Biochemist: The target is an alpha/beta hydrolase from Stackebrandtia: MSMRRIVSIPGMNFGPHQPLLFLVRLAAKARNLPCDALTWEDDPASPGGSDELCSGWVNDRVGTRLAELPDEPVLLAGKSLGSYASVIAAERDLPAIWFTPLLGSSIITAALAKASAPMLLIGGTGDSTWDSDVARRLSPHVLEIPDADHGLVVPDRPLADYGATLGRVGTAVEDFLDRLS

The starting minibinder is: SREEEEFLEWARLLAEVLAEYRERRANGDGAGDEEDLRVMRFLERLLREWKKDYRKDGRFSEAEV

A model of the two together, with the target as the first chain:
Amino acid sequence: MSMRRIVSIPGMNFGPHQPLLFLVRLAAKARNLPCDALTWEDDPASPGGSDELCSGWVNDRVGTRLAELPDEPVLLAGKSLGSYASVIAAERDLPAIWFTPLLGSSIITAALAKASAPMLLIGGTGDSTWDSDVARRLSPHVLEIPDADHGLVVPDRPLADYGATLGRVGTAVEDFLDRLS
Amino acid sequence: SREEEEFLEWARLLAEVLAEYRERRANGDGAGDEEDLRVMRFLERLLREWKKDYRKDGRFSEAEV
Repeated sequence: MSMRRIVSIPGMNFGPHQPLLFLVRLAAKARNLPCDALTWEDDPASPGGSDELCSGWVNDRVGTRLAELPDEPVLLAGKSLGSYASVIAAERDLPAIWFTPLLGSSIITAALAKASAPMLLIGGTGDSTWDSDVARRLSPHVLEIPDADHGLVVPDRPLADYGATLGRVGTAVEDFLDRLS
Repeated sequence: SREEEEFLEWARLLAEVLAEYRERRANGDGAGDEEDLRVMRFLERLLREWKKDYRKDGRFSEAEV
């Protein structure tokens, strides 16, 4: 294992406290791995409306944060908008975890297709931004939650189902990190 | 703030999910099911650490305890 640090990249309306990215912080803590969690809350600029503008916005910020960190192996974990960081992951051969990646983006799918480092893709079949066939062509490591939406919630189901979903996600994250160790 | 509102909504949801798992175990539903126990322990740790992070941040109200 060469990974020394995790950097998490949130979605537009989700900070580092959202349950999915927080699962990564917990898994890192259990493994004595530093986790640098980005947030957009204090950023006065918002991403643009196009694929290109979102990619530039996210990757400028991720690139800046990575330049401030020790020159050590990093795993990137991104949620939704944060999956634009797949561009940097592909360029720098970084392993990654992508929660509900925006698979309708040609920039993101091209970056994921170029990636040579292992990546875990997690998504719901009820999420319009997710494409099962695309995800499985891009990575052998896919966790798919049937009928789950962009928050990985299955509508109109008992609350215990969400607990089971978070447990499955947490297990997949821990297993993936252990495989890289 | 928007992040605070989303945090509180998620904290409430997770607390409700955990309460449902605790109720299932108290009623004997799934008693001895190691997967349910692992999920419950995982959720307890998640919610505990999440509340600590929330309080440490100082920007959030204490209403969700």

Structural biologist: Every structure and outcome here is a computer prediction, with no binding measured.

Biochemist: What does F7A do?

Structural biologist: It is expected to help, and becomes the reference. The starting design cannot be placed reliably, whereas this variant settles with its helix 1 Ala7 against target His17. The phenylalanine may be too bulky there.

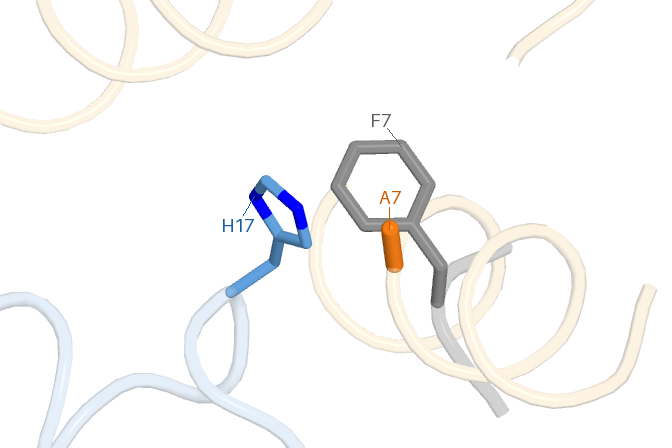
F7A beside target His17, with the old side chain gray, the new one orange and target residues blue. Dashes in these pictures mark polar contacts in a single prediction; only those that persist from model to model count as bonds in the text.

Biochemist: And L43V, in helix 2?

Structural biologist: The predicted odds of binding hardly move, so the reference stays. Leu43 rests on target Gly163, which the shorter valine only grazes, apparently at little cost.

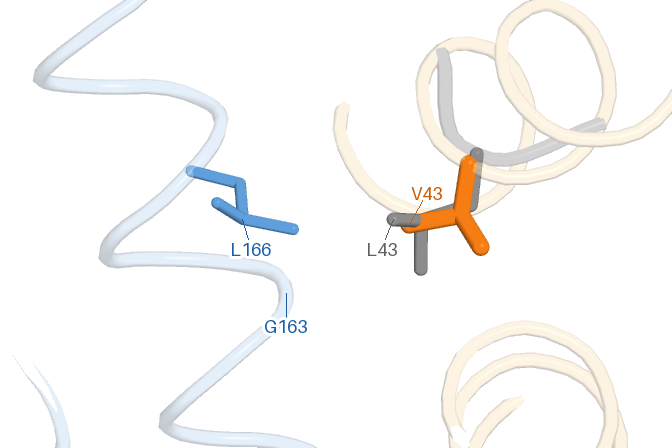
L43V near target Gly163 and Leu166.

Biochemist: What about F42L next door?

Structural biologist: This variant is more likely to bind, by the model, and takes over as reference. Leucine keeps the ring's contacts with target Leu23 and Leu166 but leaves Gly167. Binder Tyr21 and Arg38 gain hydrogen bonds to the target's Ala164 backbone and Thr171, though some other contacts go. Leucine perhaps fits this hydrophobic patch more comfortably.

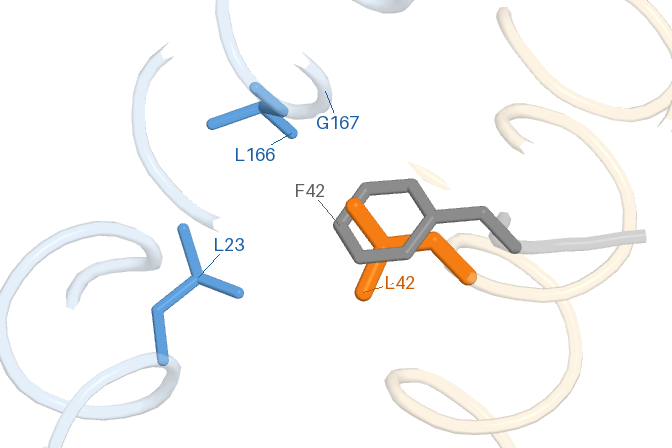
F42L with target Leu23, Leu166 and Gly167.

Biochemist: Suppose we combine L14S/L42F/L46F.

Structural biologist: That is expected to hurt badly, and no dependable pose remains. In the reference, Leu14 touches target Pro19, Leu42 meets Leu23 and Leu166, and Leu46 covers Phe22, Leu23 and Leu26. Serine removes hydrophobic surface and the rings may crowd, but their effects cannot be separated.

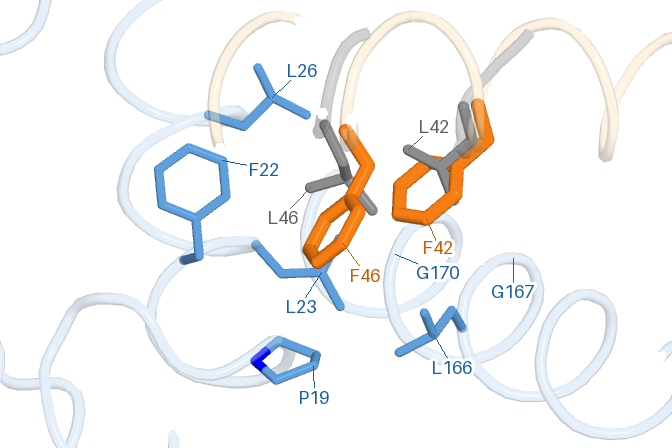
L42F/L46F amid target Phe22, Leu23, Leu26 and Leu166.

Biochemist: How does W10H/E20K/V39Q fare?

Structural biologist: By the model it is far less likely to bind, with its placement uncertain. Binder Trp10 normally lies across target Gln18, Pro19 and Tyr162, Glu20 on Ala160, and Val39 on Gly163. The smaller ring, reversed charge or longer polar side chain could each contribute.

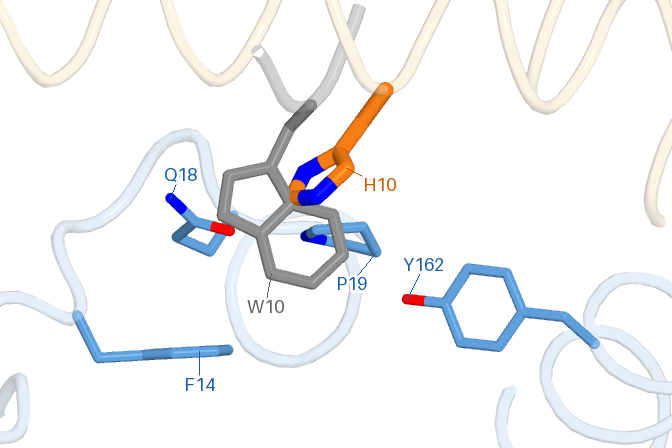
W10H with target Phe14, Gln18, Pro19 and Tyr162.

Biochemist: And A7L/W10N/E49D?

Structural biologist: Expect it to hurt severely; the model finds no convincing arrangement. Leucine adds bulk beside target His17, and asparagine lacks Trp10's broad face. Aspartate shortens binder Glu49, which lies along target Phe22 and Leu26 and forms a salt bridge with Lys29. No single change can be blamed.

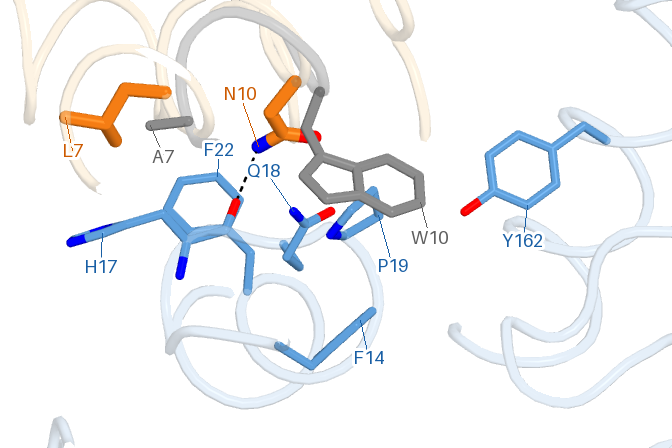
A7L/W10N near target His17, Gln18, Pro19 and Tyr162.

Biochemist: What happens with L42V?

Structural biologist: Binding becomes much less likely, by the model. Valine touches target Gly167 instead of Leu23 and Leu166, and binder Arg38 loses its hydrogen bond to Thr171. Binder Val39 and Leu43 gain contacts, yet valine seems too short to fill leucine's place. Leu42 stays.

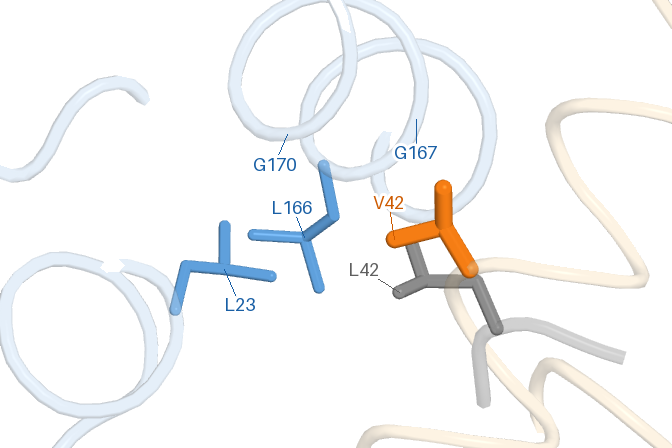
L42V with target Leu23, Leu166, Gly167 and Gly170.

Biochemist: And R45Y, further along helix 2?

Structural biologist: It is expected to hurt, so we keep arginine. Both side chains lie against target Leu26, so the local contact does not explain the result. Elsewhere, helix 1 contacts shift and binder Arg38 again loses its bond to target Thr171.

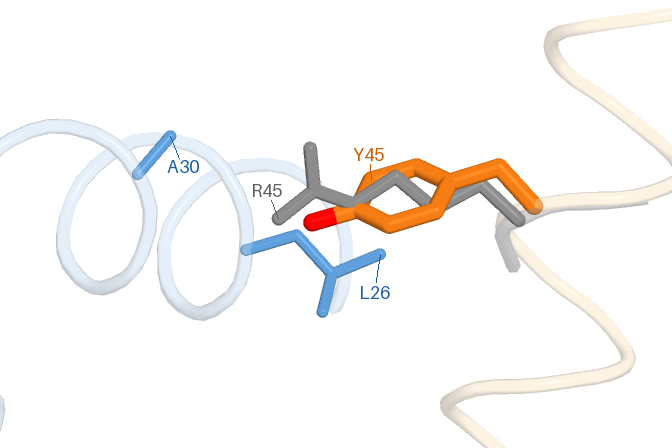
R45Y beside target Leu26 and Ala30.

Biochemist: What does the model make of V39F?

Structural biologist: It rates binding far less likely and gives no reliable pose. Binder Val39 sits on target Gly163, where the surface is essentially helix backbone. A large ring probably prevents such a close approach.

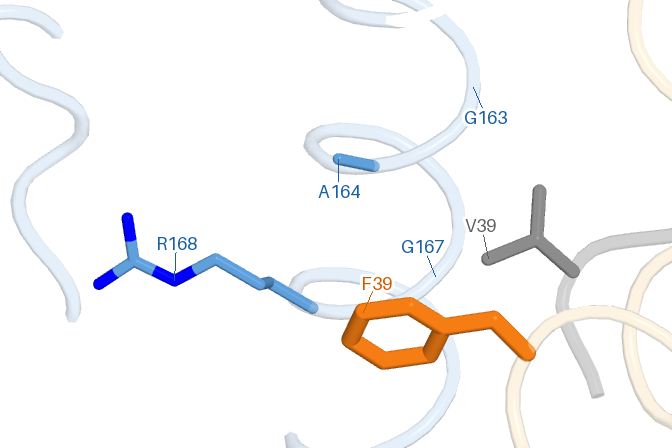
V39F facing target Gly163, Ala164, Gly167 and Arg168.

Biochemist: How about W50Y?

Structural biologist: That change is expected to help, and we carry it forward. Binder Trp50 touches target Phe22. Tyrosine preserves that contact, also leans on His17 and hydrogen-bonds to its backbone. A smaller ring with a hydroxyl seems to suit this spot, even though binder Leu13 leaves target Tyr162.

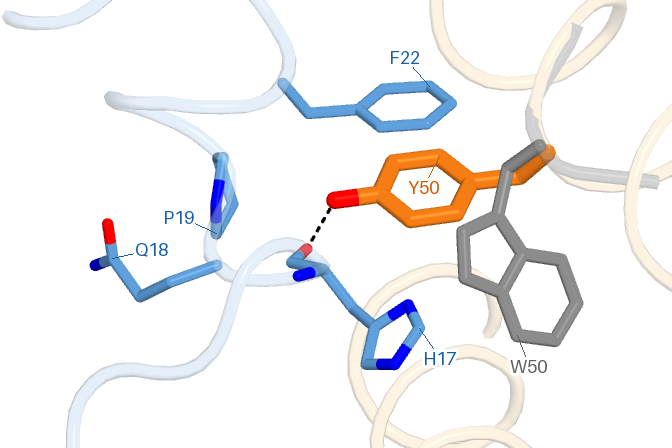
W50Y with target His17, Gln18, Pro19 and Phe22.

Biochemist: What about E3L, early in helix 1?

Structural biologist: The variant is much less likely to bind, by the model. Binder Glu3 touches the target's Pro16, His17 and Glu41, and hydrogen-bonds to its Thr39 and, through backbone, Glu41. Leucine retains only packing on Glu41. Those losses apparently outweigh removing a negative charge near another.

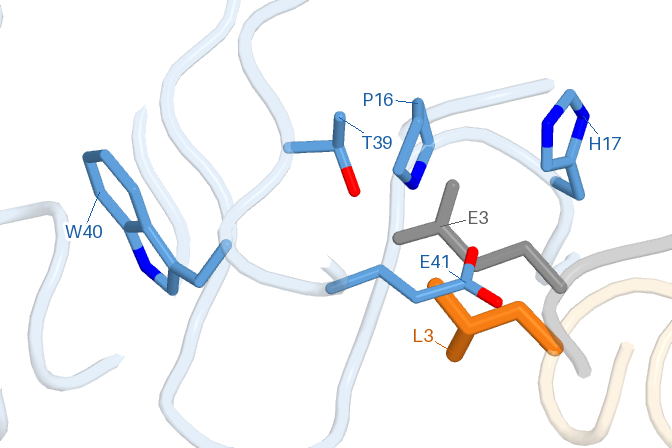
E3L near target Pro16, His17, Thr39 and Glu41.

Biochemist: And L14I/L42K/Y54R together?

Structural biologist: They are expected to hurt greatly, leaving the binder without a settled position. In the reference, Leu14 contacts target Tyr162, and Tyr54 both touches and hydrogen-bonds to His17. Lysine at 42 would put a charge against target Leu23 and Leu166, a plausible but unisolated cause.

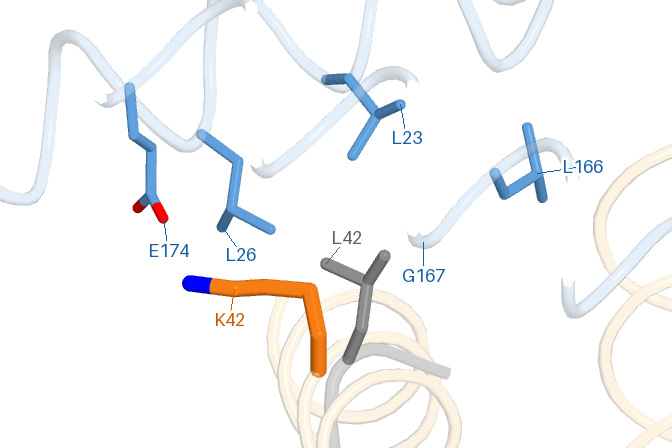
L42K near target Leu23 and Leu166, with the variant overlaid on the earlier pose.

Biochemist: What does A7G do?

Structural biologist: It is expected neither to help nor to hurt, so Ala7 remains. Glycine scarcely reaches target His17. Binder Tyr21 loses hydrogen bonds to the target backbone, while Arg24 gains a salt bridge with target Asp161. Being small may matter more here than the methyl contact.

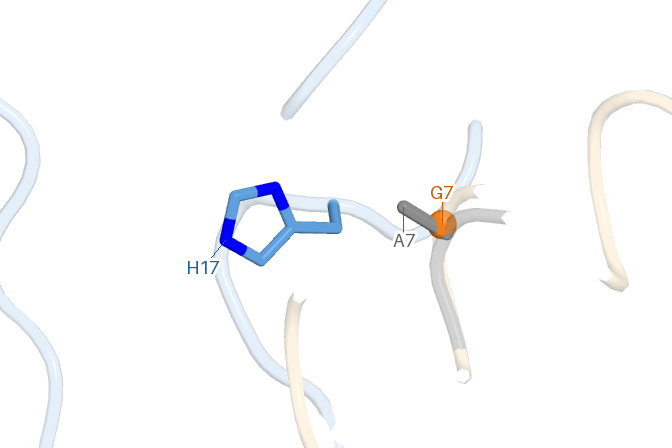
A7G beside target His17.

Biochemist: And R59Q, in helix 3?

Structural biologist: Binding is about as likely as before, by the model, and the reference stands. Neither side chain has a lasting contact with the target.

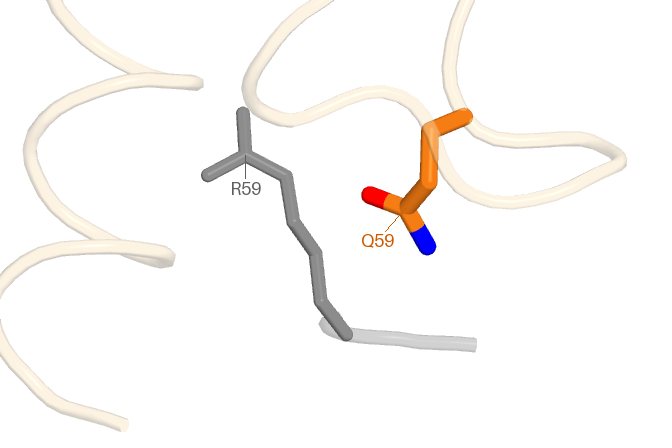
R59Q, with the old binder overlaid on the new pose and no target residue close enough to draw.

Biochemist: How does E20Q turn out?

Structural biologist: The model makes it less likely to bind. Binder Glu20 rests on target Ala160, while glutamine touches Leu159 and hydrogen-bonds to the Ala160 backbone. These contacts do not explain the decline. The charge may matter, and glutamate stays.

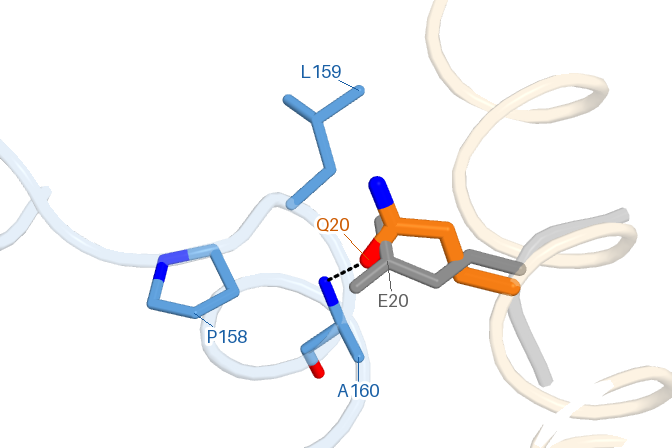
E20Q with target Pro158, Leu159 and Ala160.

Biochemist: What about E20W/E49Y/Y50E?

Structural biologist: This set is expected to hurt a great deal, and yields no trustworthy pose. It puts a large ring by target Ala160, removes the salt bridge to Lys29, and replaces the tyrosine that engages His17 and Phe22. Any or all could be responsible.

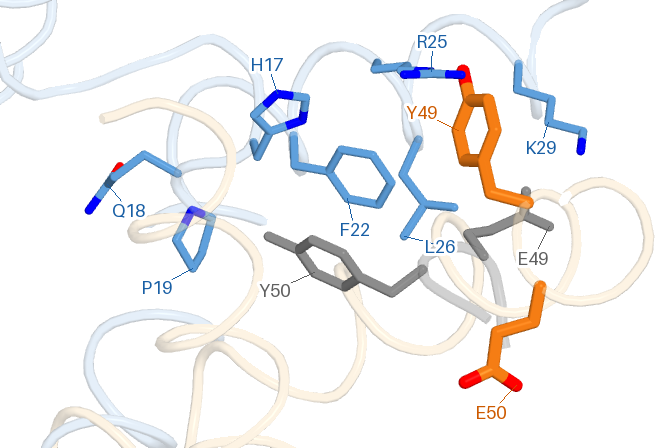
E49Y/Y50E near target His17, Phe22, Leu26 and Lys29, with the variant overlaid on the earlier pose.

Biochemist: And V39T/L46M/V65A?

Structural biologist: Binding is more likely, by the model, making this the reference. Binder Thr39 touches target Gly167, where valine touched Gly163. Flexible Met46 keeps leucine's contacts with target Leu23 and Leu26 and adds Pro19 and Leu166. Position 65 stays clear of the target either way. Fuller hydrophobic packing may be the reason, but helix 1 contacts also shift, and no change is tested alone.

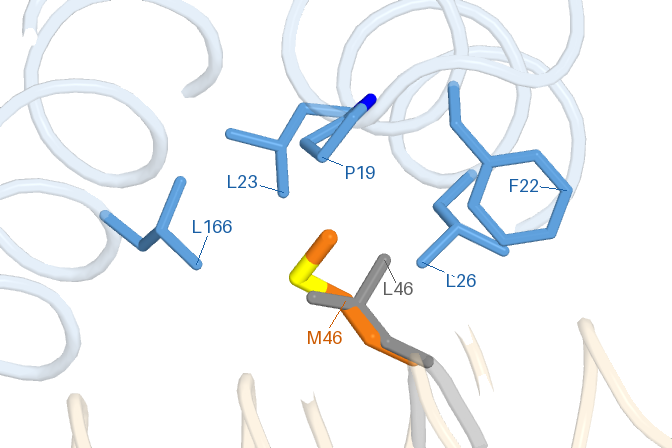
L46M among target Pro19, Phe22, Leu23, Leu26 and Leu166.

Biochemist: What does E64K do?

Structural biologist: No real difference is expected, so the reference is unchanged. This helix 3 position makes no persistent target contact with either charge.

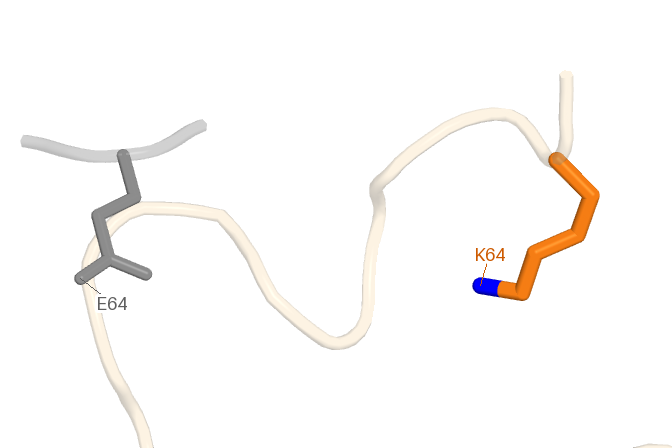
E64K, with the old binder overlaid on the new pose and no target residue within drawing range.

Biochemist: Which design comes out best overall?

Structural biologist: The one carrying F7A/V39T/F42L/L46M/W50Y/V65A. By the model, it is far more likely to bind than the start and has a well-defined interface. Its sequence is: SREEEEALEWARLLAEVLAEYRERRANGDGAGDEEDLRTMRLLERMLREYKKDYRKDGRFSEAEA

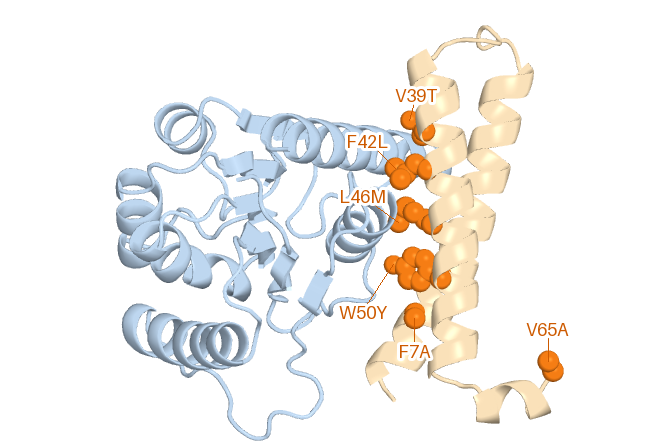
The final complex, with the target pale blue, the binder pale orange and side chains that differ from the start as orange spheres.

Biochemist: So what does this target want from a binder?

Structural biologist: The predictions favor medium-sized hydrophobic side chains, binder Leu42 and Met46, over the patch formed by target Pro19, Leu23, Leu26 and Leu166. They favor a small residue at binder position 7 against target His17, a compact one at 39 facing Gly163 and Gly167, and tyrosine at 50 to join Phe22 packing with a hydrogen bond to the His17 backbone. Binder Trp10 covers target Pro19 and Tyr162, though its role is never isolated.

Around this core, binder Arg24 pairs with target Asp161, Arg38 with Glu174 and Asp175, Glu49 with Lys29, and Asp53 with Arg25. The model also prefers keeping binder Glu3, Glu20 and Arg45. It argues against phenylalanine at 7 or 39, and against either valine or phenylalanine in place of Leu42, while the changes tried in helix 3 offer no gain.